User: The target is a cyclic nucleotide-binding domain-containing protein from an unclassified Synechococcus: MSQSTPELSTIAALSGSRPTRHVKAGDIIFQPGDHGDVLYGVVSGTIALTWGSELSETVGPGGCFGVGALVDPEHRRFGTATAISDAELLEMDRPEFLFAVQELPMFGLEMLHDLECRLQELKRSVAER

The starting minibinder has 85 residues: MSEKEKKKLEKIEEIYLKEYLEILDILLKLSKKKENLKENPEFKKILKAAIEGLKEFIKARKKDEEKYEEWRKELKRLEKKIKKN

Predicted complex (target, then binder):
Amino acid sequence: MSQSTPELSTIAALSGSRPTRHVKAGDIIFQPGDHGDVLYGVVSGTIALTWGSELSETVGPGGCFGVGALVDPEHRRFGTATAISDAELLEMDRPEFLFAVQELPMFGLEMLHDLECRLQELKRSVAER
Amino acid sequence: MSEKEKKKLEKIEEIYLKEYLEILDILLKLSKKKENLKENPEFKKILKAAIEGLKEFIKARKKDEEKYEEWRKELKRLEKKIKKN
């Protein structure tokens, strides 16, 4: 299954009442070493996450990236986030995330699920090489 | 898989594990404060499944025991919280 179900996602729900950021195909959202105090949710489009030349994944509607912003105020990006299509992104710092999760706890649950799925897919893609 | 790819994947796993644990901690704190979540069996079921998944992930990395000891302690703390709810 190559497509998600974005119309049921909490990112889509949250985007209805919050400003979003539009990026164009080819835009670099962040690079390794950048200070990263916001996380991103994909409302539409597709983002590539790459770690050097060896590992990559994509994040589509309903997914999040840059989540390390929640963990450490000194967080530095480990990889590159590039828009591979025109995309609409929801962006949040830690206080904004806490507010959103308080209002919509399912957002937090969906992020846990997304992280687990992406890690499993990344491990599978490496094993298949 | 090259040794370079293995090390990169391990670093990414560590990053995702930290993110997972932080979100889980936030959700558990919220479950103790928000009335409609305190006794919500579906919410608790999903959190229990997330904790179990994290336990399996850390178990697979047991040879790095010192590195992950703080995470194992925090996971046990979170398990106790979910059981009390």

Where do they meet?

Model: Binder helix 1 runs from the target's W51, L55 and F78, past V67, L70 and V71, toward P105, alongside the target helix bearing L109, L112, L115 and L119. Binder helix 3 also meets that helix. The site is largely hydrophobic, with charges at target E54, E57, R94 and R118. All structures and outcomes here are computed predictions, untested by experiment.

User: With the starting binder as the reference, what does E5N+L24Y do?

Model: Predicted affinity is about the same, so the reference stays. N5 trades a salt bridge with target R129 for a hydrogen bond to target E54, and Y24 rests against target L112. Binder K8 loses its salt bridge, so gains and losses may cancel.

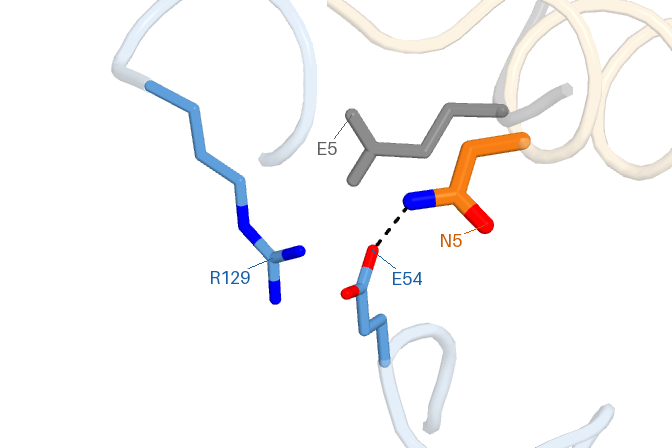
E5N near target E54 and R129, with the old side chain gray, the new one orange and target residues blue. These views use one predicted model apiece and draw its polar contacts as dashes; the text counts only contacts that most of the models share.

User: What about Y16F+E22D?

Model: It is predicted to impair binding greatly. Without the hydroxyl, F16 cannot hydrogen-bond to target E57 and R118. The shorter D22 loses target L70 and the salt bridge with R94. Either mutation could be responsible.

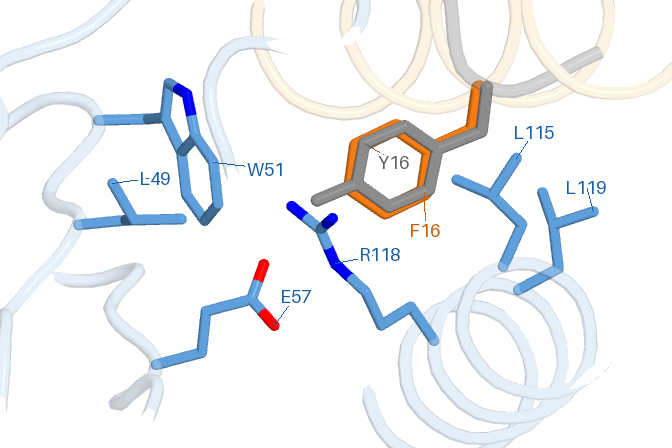
Y16F among target E57, L115, R118 and L119.

User: And L9I+I12V+E13A+Y20S?

Model: Predicted affinity increases, and this becomes the reference. I9 exchanges target K123 for L55, while V12 keeps target W51, F78 and L122. A13 and S20 only graze target leucines that their predecessors contacted. Smaller side chains may let the helix seat better, though no mutation can be credited alone.

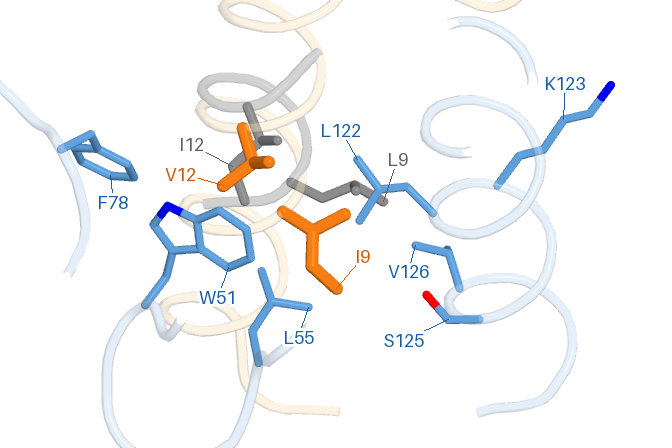
I12V and L9I beside target W51, L55, F78, L122 and V126.

User: What happens on adding L17F+L47V?

Model: The design comes out ahead in the prediction, and both mutations join the reference. F17 only brushes target L119, as leucine did, and V47 draws back from target L109. Binder I46 gains target H113, but the contacts don't clearly explain the improvement.

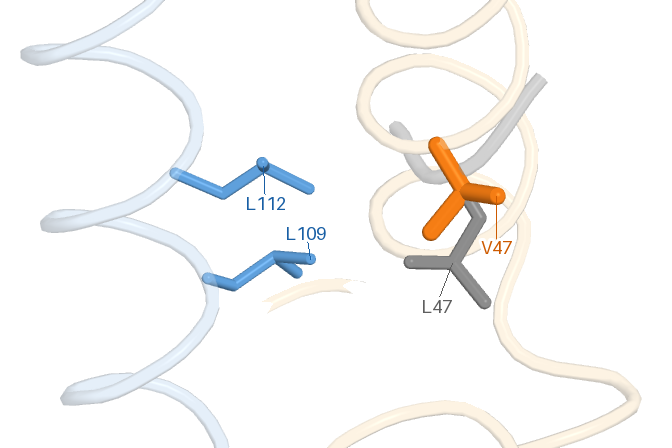
L47V near target L109 and L112.

User: How does E14S+E22N+I46K+A50I compare?

Model: Predicted affinity is lower. N22 loses target L70 and the R94 salt bridge, and K46 loses target H113. Position 14 has no stable contact either way, and I50 keeps target L112. The missing charge pair is one plausible cause.

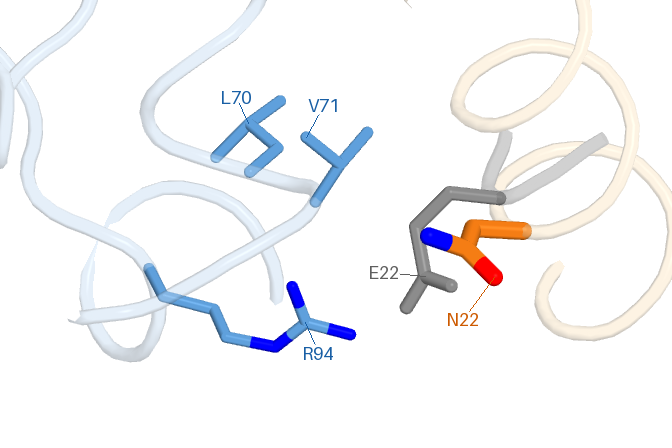
E22N beside target L70, V71 and R94.

User: What does K6L+K81E do?

Model: Predicted binding is essentially unchanged, and neither mutation is kept. L6 picks up target V126 as binder M1 lets go of it, while position 81, on helix 4, stays out of the interface.

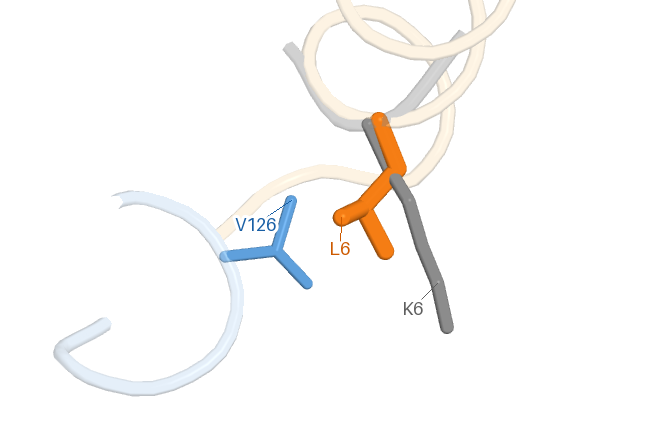
K6L near target V126.

User: And I9V+A13E+E19M+S20T?

Model: It is much less likely to bind, by the model. M19 adds hydrophobic contacts but gives up E19's hydrogen bond to the target G68 backbone. V9 loses target L122, while E13 and T20 meet target L119 and L112, respectively. Extra nonpolar contact may be a poor substitute for that hydrogen bond.

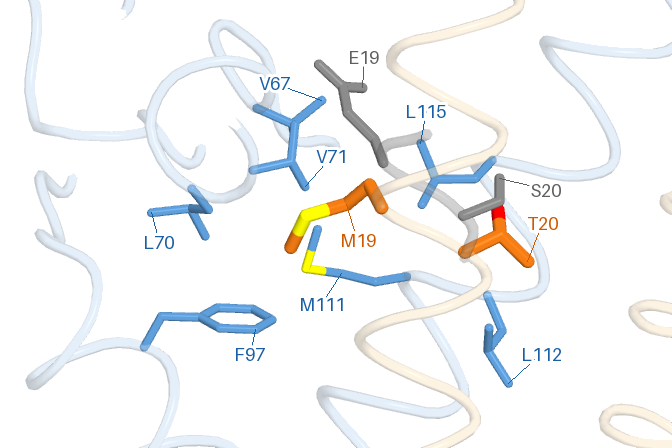
E19M and S20T among target V67, L70, V71, F97, L112 and L115.

User: How does M1S+A13M+E22H+L27F fare?

Model: It comes out behind in the prediction. M13 reaches target L119, L122 and K123, but S1 loses target V126, H22 the salt bridge to target R94, and F27 target L112. These losses may outweigh the gain.

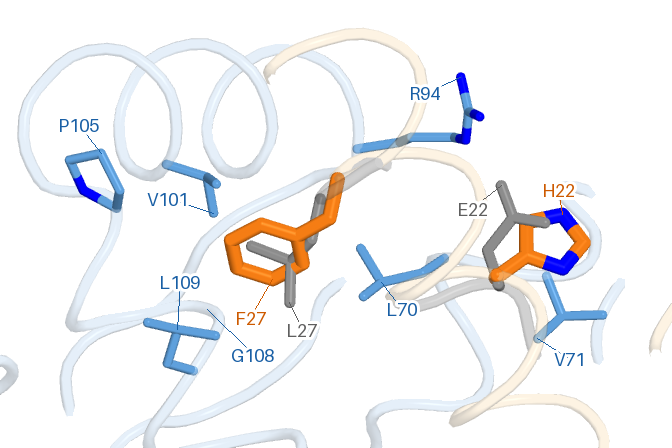
L27F and E22H near target V71, R94, G108 and L109.

User: What about I15E+K34R?

Model: The prediction is about level, so the reference stands. E15 leaves target F78, while R34 swaps contact with target P105 for a hydrogen bond to the target Q102 backbone. The effects may be small or offsetting.

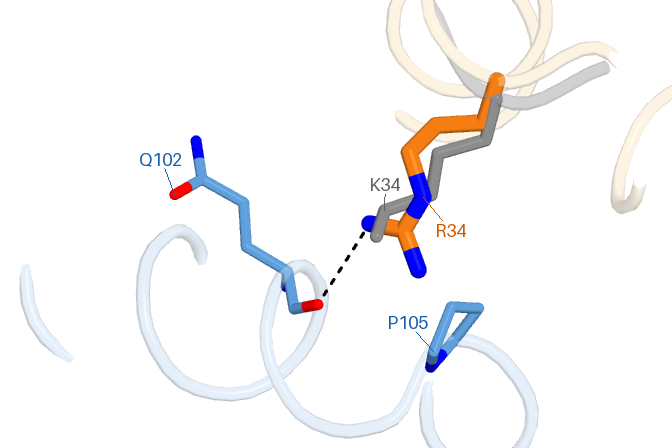
K34R beside target Q102 and P105.

User: And K4R+Y16S+F17L+E22Q?

Model: Predicted affinity decreases. S16 hydrogen-bonds to target R118 but loses tyrosine's contacts with target E57, L115 and L122. Q22 keeps target L70 and V71 without the R94 salt bridge, and position 17 remains marginal. R4's new salt bridge with target E54 apparently cannot compensate.

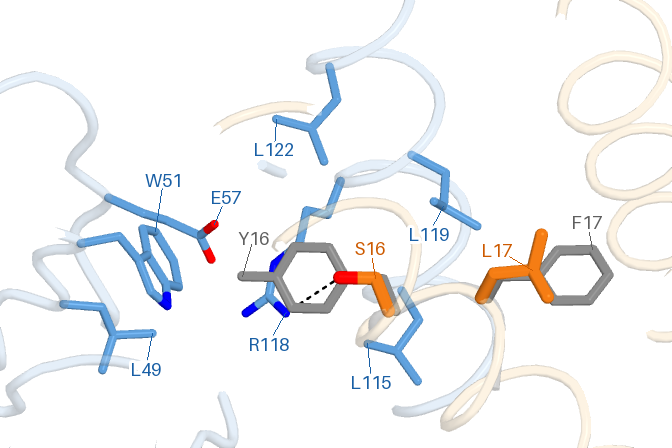
Y16S and F17L among target E57, L115, R118, L119 and L122.

User: What does F43L+V47W do?

Model: Predicted affinity falls sharply. L43 still meets target L109, W47 only skims target L109 and L112 as valine did, and binder L27 loses target L112. These modest changes explain little; bulky tryptophan might disturb how the binder's helices fit together.

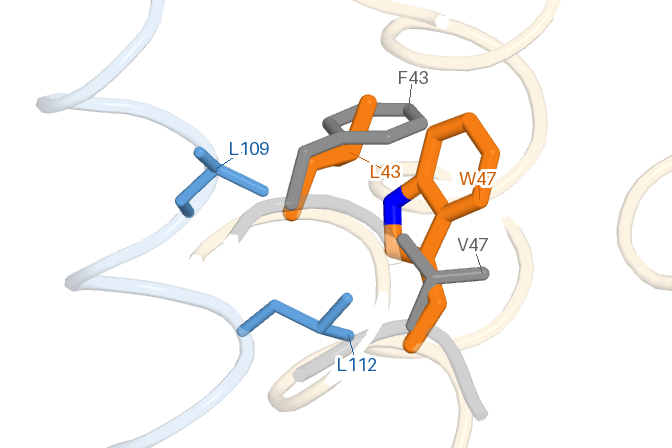
V47W and F43L near target L109 and L112.

User: How about K8E+A50I?

Model: It is predicted to impair binding. E8 gains a hydrogen bond to the target S53 backbone, but the charge reversal removes the salt bridge with target E54. I50 keeps target L112 and adds E116, possibly crowding a spot suited to alanine.

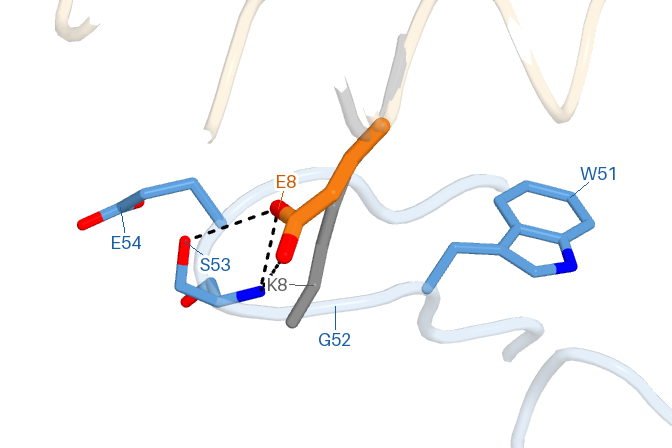
K8E beside target G52, S53 and E54.

User: And E19S+L24A+L27Y+E56A?

Model: By the model, it is far less likely to bind. The binder cannot be placed reliably, so its new contacts are unknown. In the reference, L24 and E56 are peripheral, whereas E19 bonds to target G68 and L27 nestles against target G108, L109 and L112, making those two positions likelier causes.

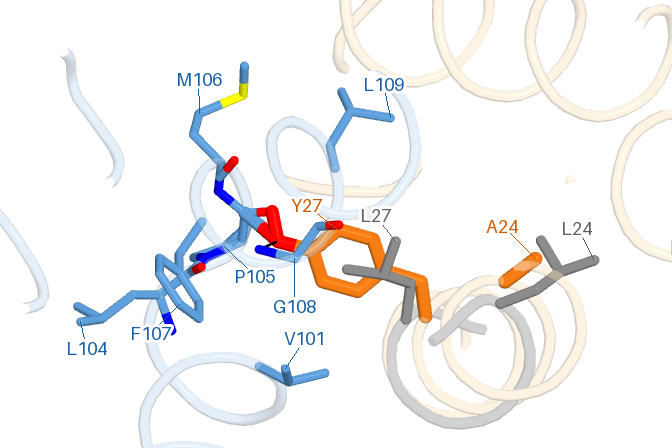
L27Y and L24A with target V101, P105, G108 and L109.

User: What comes of K8F+K11E+E42P+F57K?

Model: Predicted affinity is much lower. F8 trades the salt bridge with target E54 for contacts including target W51 and F78, and E11 keeps target F78. K57 retains target L119 and pairs with target E116. The contacts don't account for the drop; proline within helix 3, or a charge replacing F57, could destabilize the binder.

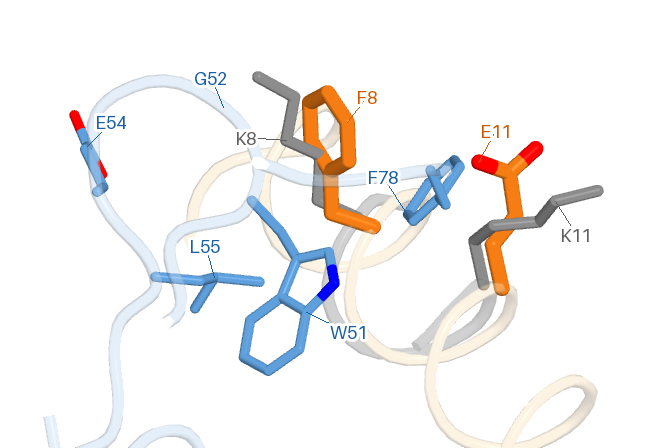
K8F and K11E near target W51, E54, L55 and F78.

User: What about E19K+L27I?

Model: It comes out far behind in the prediction. K19 loses the hydrogen bond to target G68 and brings positive charge close to target R94, which probably repels it. I27 also loses target L112, so the blame may be shared.

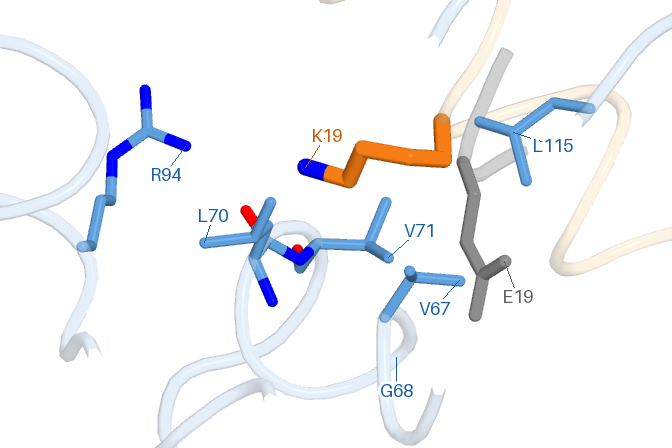
E19K among target G68, L70, V71 and R94.

User: And M1Q+Y16H+S20P+E22M?

Model: Predicted affinity decreases. H16 preserves the hydrogen bond to target E57 but loses target L115 and L119. M22 cannot form the salt bridge with target R94, and Q1 leaves target V126. P20 touches target L115, yet proline may distort helix 1.

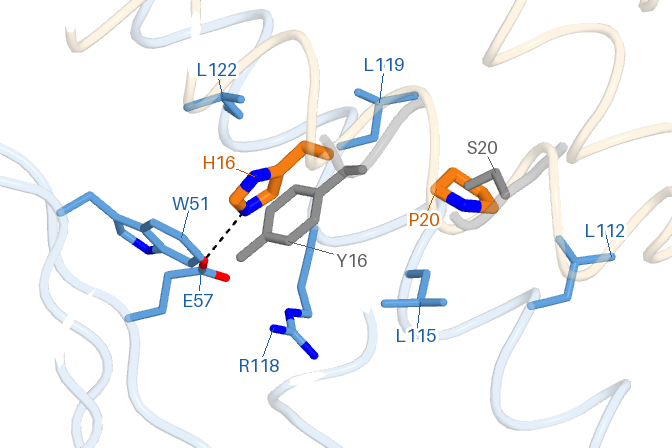
Y16H and S20P near target W51, E57, L115, R118 and L119.

User: How does K8E+E42D+I46E+A50M do?

Model: It is less likely to bind, by the model. E8 loses the salt bridge with target E54, and D42 stays peripheral. E46 hydrogen-bonds to target H113 but sits near target E116, where repulsion is plausible. M50 extends beyond target L112 to L115 and E116 without rescuing the design.

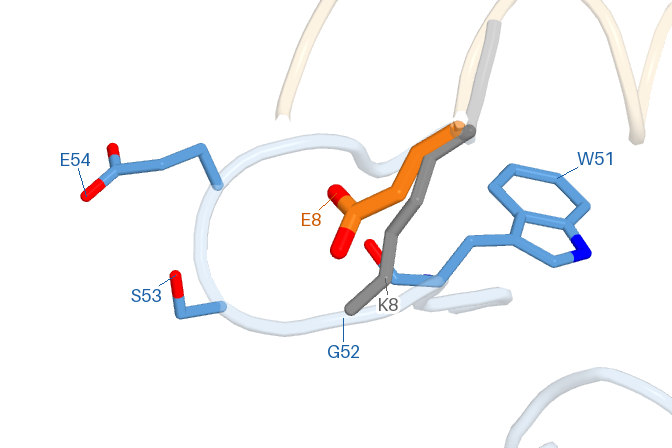
K8E near target W51, G52, S53 and E54.

User: Which design is best overall?

Model: The one carrying L9I+I12V+E13A+L17F+Y20S+L47V, with predicted affinity far higher than at the start: MSEKEKKKIEKVAEIYFKESLEILDILLKLSKKKENLKENPEFKKIVKAAIEGLKEFIKARKKDEEKYEEWRKELKRLEKKIKKN

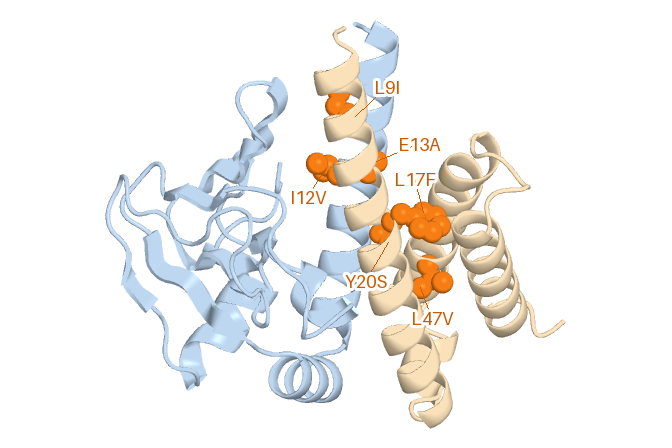
The whole final complex, with the target pale blue, the binder pale orange and side chains that differ from the start as orange spheres.

User: What does this target want from a binder?

Model: The predictions favor a hydrophobic face on helix 1, with I9 and V12 against target L55 and L122, and I23, I26, L27 and L30 covering the stretch from target F97 to L112. Binder F43, I46, A50 and F57 support it from helix 3.

They also favor three polar anchors: tyrosine at 16, bonding to target E57 while its ring lies against leucines; glutamate at 19, bonding to the target G68 backbone; and glutamate at 22, pairing with target R94. Every design replacing one of these falls behind, although always alongside other mutations, so each role is inferred. Small side chains at 13, 20, 47 and 50 appear to suit the fit.

The predictions argue against positive charge at 19, charge at 46, acid at 8, replacing L27, bulk at 47 or 50, and proline within the helices. Added contacts alone do not reliably raise predicted affinity.